Scientist: A tyrosine stands out from a strand of the target, amid nonpolar side chains bordered by charged ones. The protein is the [ribosomal protein bS18]-alanine N-acetyltransferase from Lachnospiraceae, and the design is an 87-residue minibinder.

The target sequence is: MIIRGMKESDLMPLYALEEKCFCPSDRWSMADIRKAYDLEHFFVLVAEQEKKICGYCIVYAVMDSADIGKIAVAPEARGQGIAGELLEKLWEVCAERGIKDVILEVRASNDAARCLYTKYGFETISLRKDYYKEPLEHGLTMQKKLP

The starting binder is: GNKNENKKELDPELRQLMRLALKQLLKAGVKDDDIENIGYEGEEERYVRVKFIKNGKEYEHIINVDEKTADDEEEFKKFKEFLKSLQ

A model of the two together, with the target as the first chain:
Amino acid sequence: MIIRGMKESDLMPLYALEEKCFCPSDRWSMADIRKAYDLEHFFVLVAEQEKKICGYCIVYAVMDSADIGKIAVAPEARGQGIAGELLEKLWEVCAERGIKDVILEVRASNDAARCLYTKYGFETISLRKDYYKEPLEHGLTMQKKLP
Amino acid sequence: GNKNENKKELDPELRQLMRLALKQLLKAGVKDDDIENIGYEGEEERYVRVKFIKNGKEYEHIINVDEKTADDEEEFKKFKEFLKSLQ
Repeated sequence: MIIRGMKESDLMPLYALEEKCFCPSDRWSMADIRKAYDLEHFFVLVAEQEKKICGYCIVYAVMDSADIGKIAVAPEARGQGIAGELLEKLWEVCAERGIKDVILEVRASNDAARCLYTKYGFETISLRKDYYKEPLEHGLTMQKKLP
Repeated sequence: GNKNENKKELDPELRQLMRLALKQLLKAGVKDDDIENIGYEGEEERYVRVKFIKNGKEYEHIINVDEKTADDEEEFKKFKEFLKSLQ
């Protein structure tokens, strides 16, 4: 398995995975993902296994602060530590860019993701009422401080 | 959801800047219910206005997003310094 930066040819496979992983109200459009590939304040990490994209992470960063806009693992590839490897690669990129602060949001009901994020040093800093739609659900804002 | 998000109408960079600004407010201890507005405005949508309540007092900060006159890094730094000055 390889964790690497997104290539332009990844756009279609990545959007297909976005569709598999997220309900319509939570999805980024293909145009949004293209912009994340093109723009300097974004970076996109891709997990590739046997020439197939099995996970990704879309990150927006300004100064020393970053927002994980998306992180996903293909349903058929879950349980293999892929999200953790994406996060570990993210720490390397953050160190190179001087990022000290990484923030994300997660559905309150998503116990597996919350457990993963806690394991990787995120702490809940806020509850976001009705942040997620379809289904309507509270979100948690979680933060990791980097050295 | 995001009350001030214009997902289909905005460039994702502006949307994510607004999300990051909101997250900085939460980090600074501003409750979600006390964030009154984060939106872009001004003639031709050149500014992001952040309005919120902290300790019973209303605050307002402007992030200049005009590509010709503003540096995103410097503008975000000013916003973070403003939040730090409140506590």

Colleague: All the structures and binding outcomes here are computed predictions, and none is an experimental measurement. Each variant is compared with the parent sequence, meaning the best design up to that point.

Scientist: What happens with Leu20 to Ser, in the binder's first helix?

Colleague: Predicted binding is far weaker. Leu20 rests against the target's Tyr60 and Ser65, and with serine the model cannot place the binder reliably. A small polar side chain probably leaves that surface poorly covered.

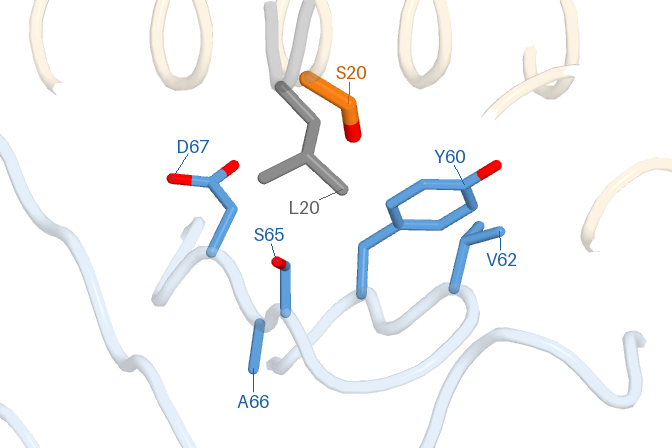
Leu20 to Ser, overlaid on the parent's pose near target Tyr60 and Ser65, with the old side chain gray, the new one orange and target residues blue. Each close-up shows one of several predicted models, with close polar atoms joined by dashes; the discussion ignores those that don't recur across predictions.

Scientist: And Asp32 to Tyr, in a binder loop?

Colleague: The calculation disfavors it. The aspartate forms a salt bridge with target Arg128, which a neutral tyrosine cannot do. That loss is a plausible cause, though the variant's pose is too uncertain to interpret.

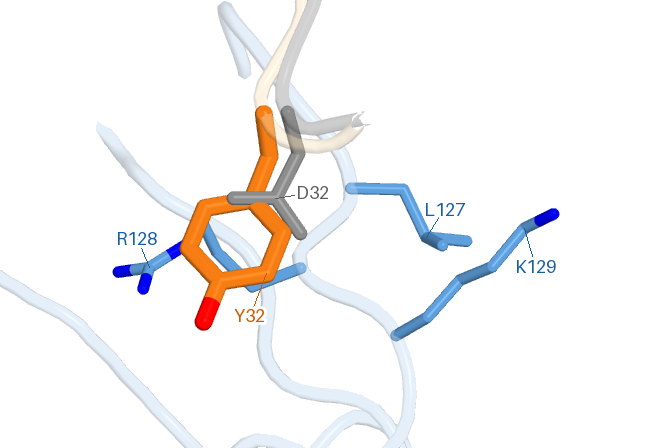
Binder Asp32 to Tyr, overlaid on the parent's pose beside target Leu127, Arg128 and Lys129.

Scientist: How does Lys23 to Arg fare in the first helix?

Colleague: It is predicted to be tolerated, with no real gain. Arginine keeps the salt bridge to target Asp67, adds one to Glu105 and hydrogen-bonds to the Ile103 backbone. However, binder Arg19 loses its bonds to target Glu105 and Tyr131, so the changes may cancel.

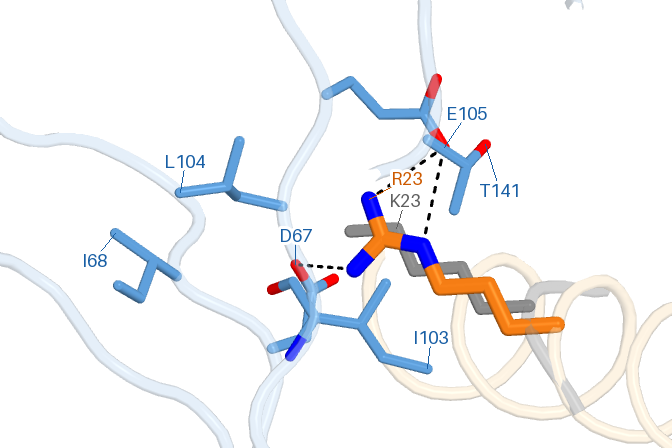
Lys23 to Arg, with target Asp67, Ile103 and Glu105.

Scientist: Next door, what about Leu22 to Asp?

Colleague: Predicted binding is far stronger, and this variant becomes the parent sequence. Leucine merely lies against target Arg128, whereas aspartate forms a salt bridge with it. The positive guanidinium group appears better served by an opposite charge than by a hydrocarbon.

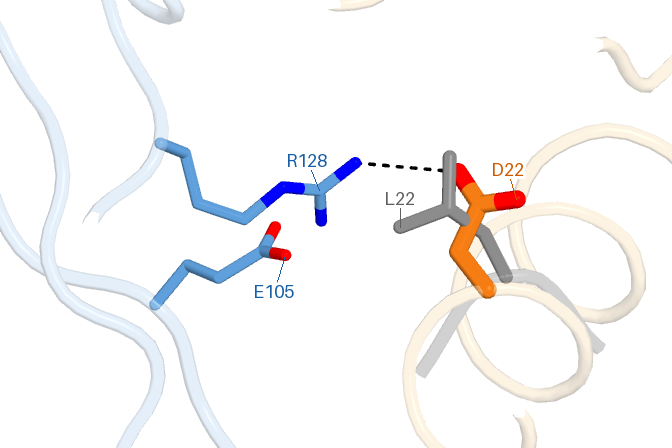
Leu22 to Asp, with target Glu105 and Arg128.

Scientist: In the binder's second helix, what does Lys77 to Phe do?

Colleague: Predicted binding is about the same, so lysine stays. Either side chain touches target Met63, and the ring seems to offer nothing beyond what lysine's carbon chain supplies.

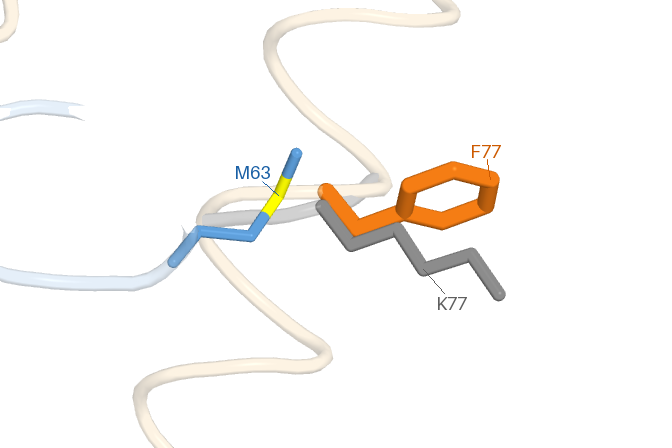
Lys77 to Phe, beside target Met63.

Scientist: And Asp72 to Tyr, in that same helix?

Colleague: The calculation has no clear preference, and the edit is not kept. Tyrosine stays against target His41 but gives up aspartate's hydrogen bond to it, while binder Leu20 gains contact with target Val62. This may be an even trade.

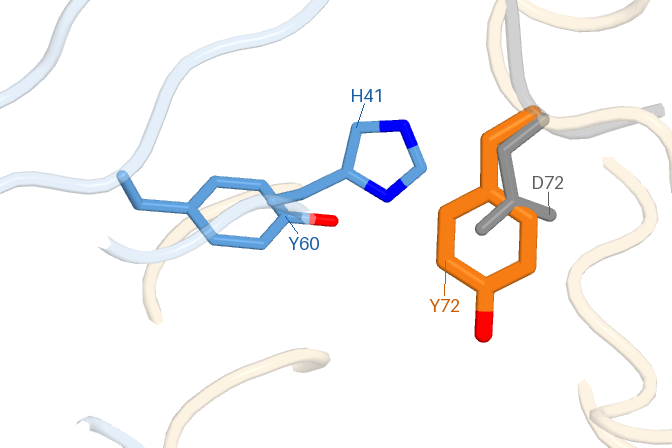
Asp72 to Tyr, with target His41 and Tyr60.

Scientist: What about Asn4 to Gln, in the binder's N-terminal loop?

Colleague: It is predicted to be tolerated, without benefit. Asparagine has no consistent partner, and the longer glutamine only grazes target Lys133, probably too lightly to matter.

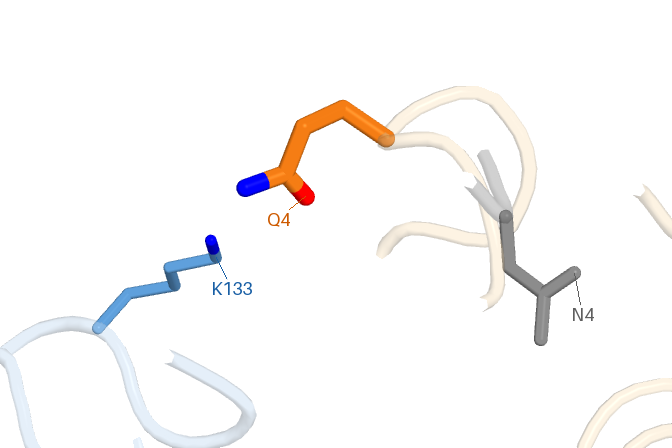
Asn4 to Gln near target Lys133, with the old binder overlaid on the new pose.

Scientist: How does Glu13 to Trp come out, early in the first helix?

Colleague: That variant is less likely to bind, by the model. Glutamate fits against the target's Leu39, Phe42 and Tyr60. Tryptophan keeps the aromatic partners but loses Leu39, and binder Pro12 loses contact with target Lys35. The bulky ring may fit poorly even among nonpolar neighbors.

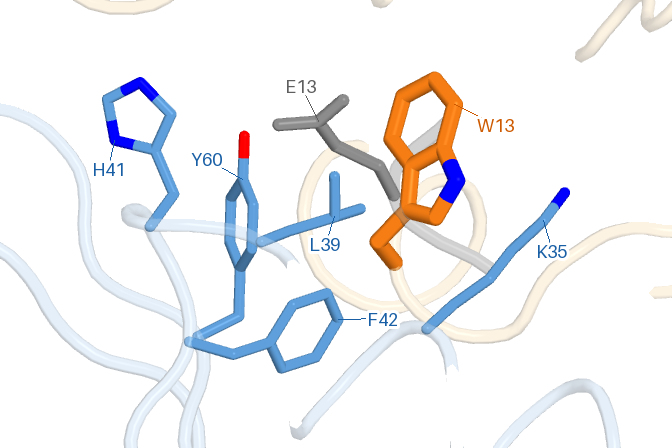
Glu13 to Trp, with target Lys35, Leu39, Phe42 and Tyr60.

Scientist: What follows from Phe76 to Asn, in the second helix?

Colleague: It is predicted to be severely damaging. Phenylalanine covers target Val62 and Met63, while asparagine makes no lasting contact. Binder Asp72 and Glu73 also lose packing against target His41, and Glu73 against Val62. This suggests that the large nonpolar ring helps seat this stretch of helix.

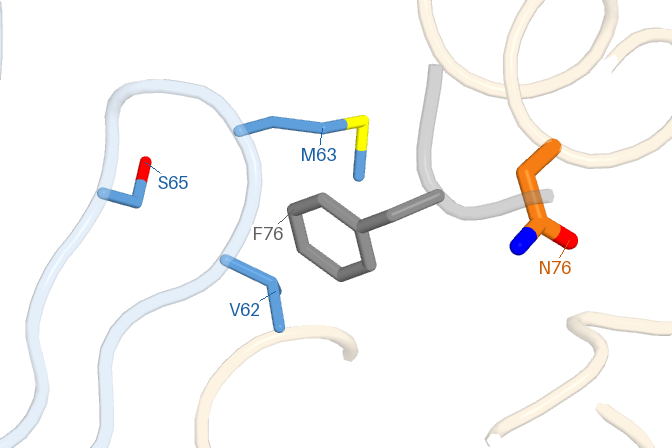
Phe76 to Asn, with target Val62, Met63 and Ser65.

Scientist: And Lys77 to Arg?

Colleague: Predicted binding hardly moves. Arginine lies against target Met63 as lysine and phenylalanine do, so this contact seems indifferent to charge. The parent sequence stays as it is.

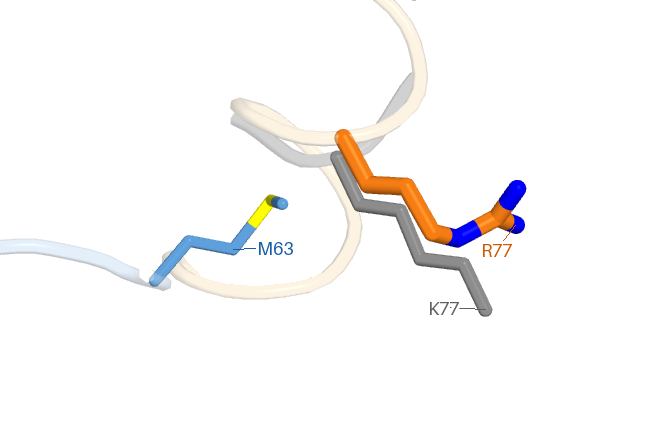
Lys77 to Arg, beside target Met63.

Scientist: What does Asn2 to His do, near the binder's N-terminus?

Colleague: It is neither favored nor disfavored by the calculation. Both residues only brush target Arg128 and Lys129, so there is probably little interaction to change.

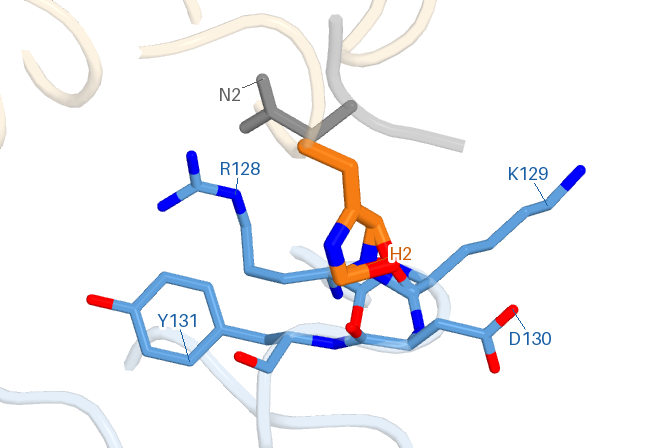
Asn2 to His, near target Arg128 and Lys129.

Scientist: Back in the second helix, how about Asp72 to Ile?

Colleague: The edit is predicted to be advantageous and joins Asp22 in the parent sequence. Isoleucine gives up the hydrogen bond to target His41 but touches both His41 and Val62. Among other adjustments, binder Glu73 now hydrogen-bonds to His41, and binder Glu13 to target Tyr60 while leaving Phe42. The branched nonpolar side chain may help by reaching Val62, which tyrosine does not. Binder Leu20 also gains Val62, but it does so in the tyrosine variant too.

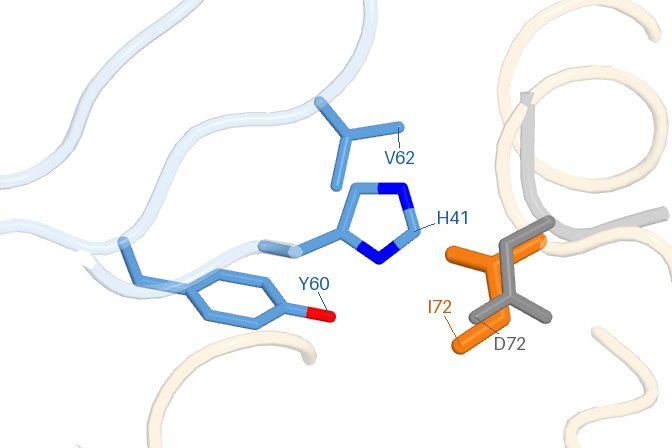
Asp72 to Ile, with target His41, Tyr60 and Val62.

Scientist: And the neighboring Glu73 to Arg?

Colleague: Predicted binding is essentially unchanged, so glutamate stays. Arginine keeps contact with target Met63 but loses Val62 and the hydrogen bonds to His41 and the Met63 backbone. Binder Lys23 picks up target Gln143. Those exposed bonds may be worth little, since water competes for them.

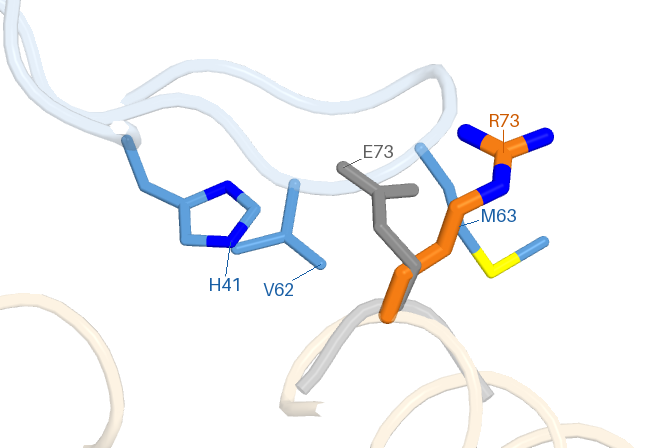
Glu73 to Arg, with target His41, Val62 and Met63.

Scientist: What happens with Leu20 to Pro?

Colleague: The calculation strongly disfavors it. Leucine spans the target's Tyr60, Val62, Ser65 and Ala66, whereas proline reaches only Tyr60. The binder shifts, its Asp11 loses a salt bridge to target Lys35, and its Asp11 and Glu13 approach the like-charged target Asp32. Proline may distort the helix, but the serine result suggests that losing leucine's nonpolar bulk is costly in itself.

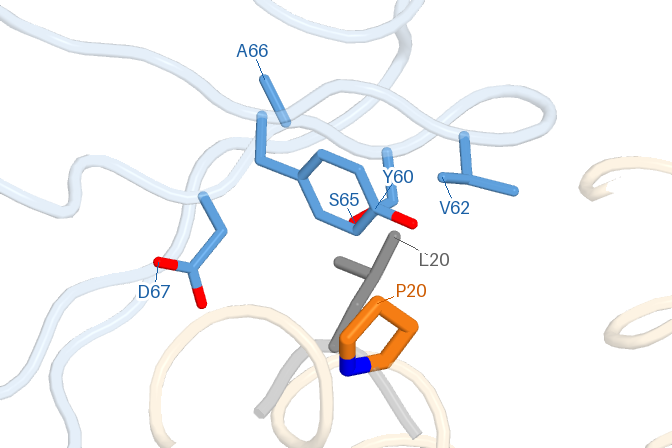
Leu20 to Pro, with target Tyr60, Val62, Ser65 and Ala66.

Scientist: How does Glu73 to Leu compare?

Colleague: It is predicted to be tolerated, but brings no gain and is set aside. Like arginine, leucine touches only target Met63, again suggesting that glutamate's hydrogen bonds are dispensable.

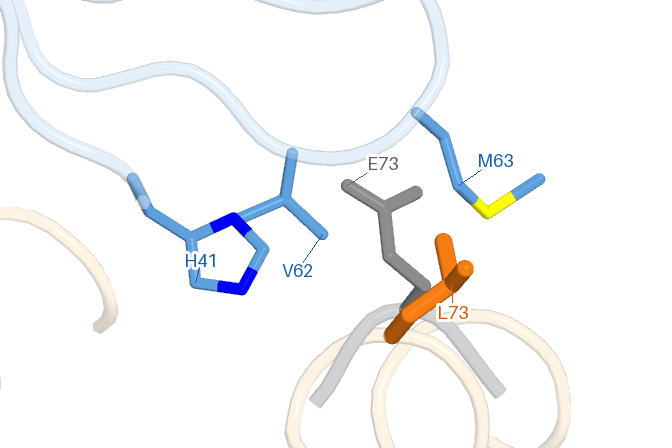
Glu73 to Leu, with target His41, Val62 and Met63.

Scientist: What about Lys23 to Phe, in the first helix?

Colleague: This variant is more likely to bind, by the model, and becomes the parent sequence. Lysine pairs with target Asp67 and lies along Ile103, Leu104 and Glu105. Phenylalanine keeps Ile103 and trades the rest for Asp101, Ile125 and Gln143. Binder Arg19 loses its bonds to target Glu105 and Tyr131, as it does in the arginine variant. Covering the nonpolar isoleucines with a ring plausibly outweighs the lost polar interactions.

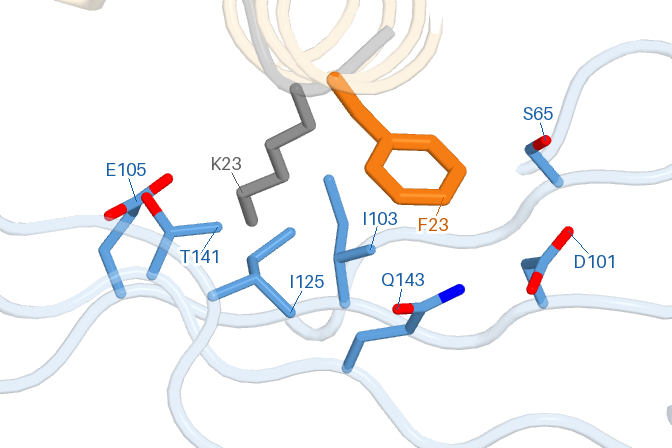
Lys23 to Phe, with target Asp101, Ile103, Ile125 and Gln143.

Scientist: And Gln16 to Met, on that same helix?

Colleague: Predicted binding stays level, and glutamine remains. Both residues touch the target's Trp28, Phe42 and Tyr60. Methionine exchanges the hydrogen bond to target Asp67 for packing against Asp67 and Gly69, while binder Leu20 loses target Ala66. The gains and losses seem to balance.

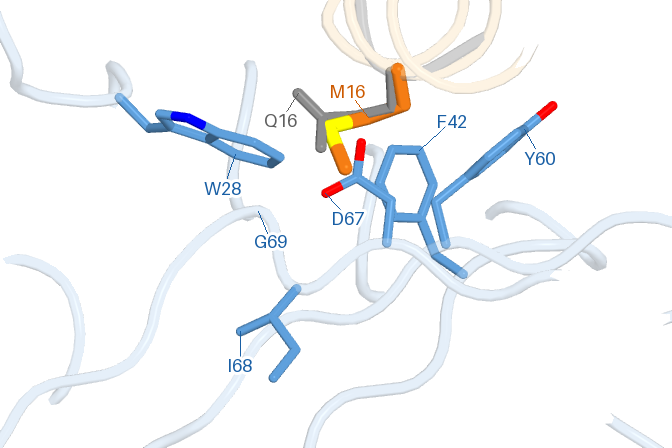
Gln16 to Met, with target Trp28, Phe42, Tyr60, Asp67 and Gly69.

Scientist: What does Asp22 to Leu do in this background?

Colleague: Predicted binding is weaker, so aspartate stays. Restoring leucine reduces the salt bridge with target Arg128 to simple contact. Packing is also lost between binder Asp32 and target Arg128, binder Asp11 and target Lys35, and binder Ile72 and target Val62. Edits in both directions thus point to the value of a negative charge here.

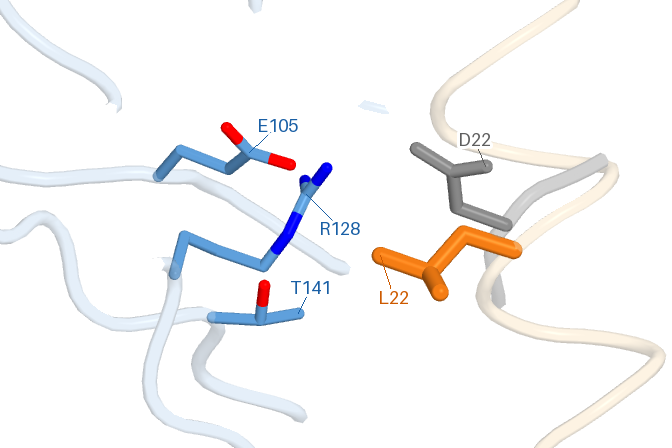
Asp22 to Leu, with target Glu105, Arg128 and Thr141.

Scientist: Which design ranks highest overall?

Colleague: The one combining Leu22 to Asp, Asp72 to Ile and Lys23 to Phe. Its predicted binding is far stronger than the starting binder's, and its interface is modelled with confidence.

Its sequence is: GNKNENKKELDPELRQLMRLADFQLLKAGVKDDDIENIGYEGEEERYVRVKFIKNGKEYEHIINVDEKTADIEEEFKKFKEFLKSLQ

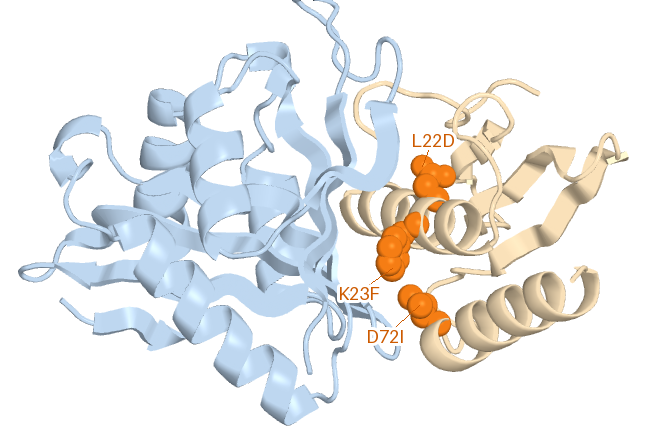
The whole final complex, with the target pale blue, the binder pale orange and the side chains of binder Asp22, Phe23 and Ile72 as orange spheres.

Scientist: So what does this target want from a binder?

Colleague: The predictions favor two helices laying nonpolar side chains across the target's strands. On the first, Leu20 covers the target's Tyr60 and Val62 region, and Phe23 covers Ile103 and Ile125. On the second, Phe76 sits over target Val62 and Met63, with a branched Ile72 against His41 and Val62.

Around that core they favor matched charges, especially binder Asp22 and Asp32 facing target Arg128. The modelled complex also pairs binder Arg15, Arg19, Lys27 and Lys80 with target aspartates, though no variant tests those positions directly. Binder positions 2, 4, 16, 73 and 77 accept the substitutions tried with little predicted effect.

The calculation disfavors serine or proline at binder position 20, a small polar residue at 76, a bulky tryptophan at 13, and removing either negative charge beside the target's Arg128.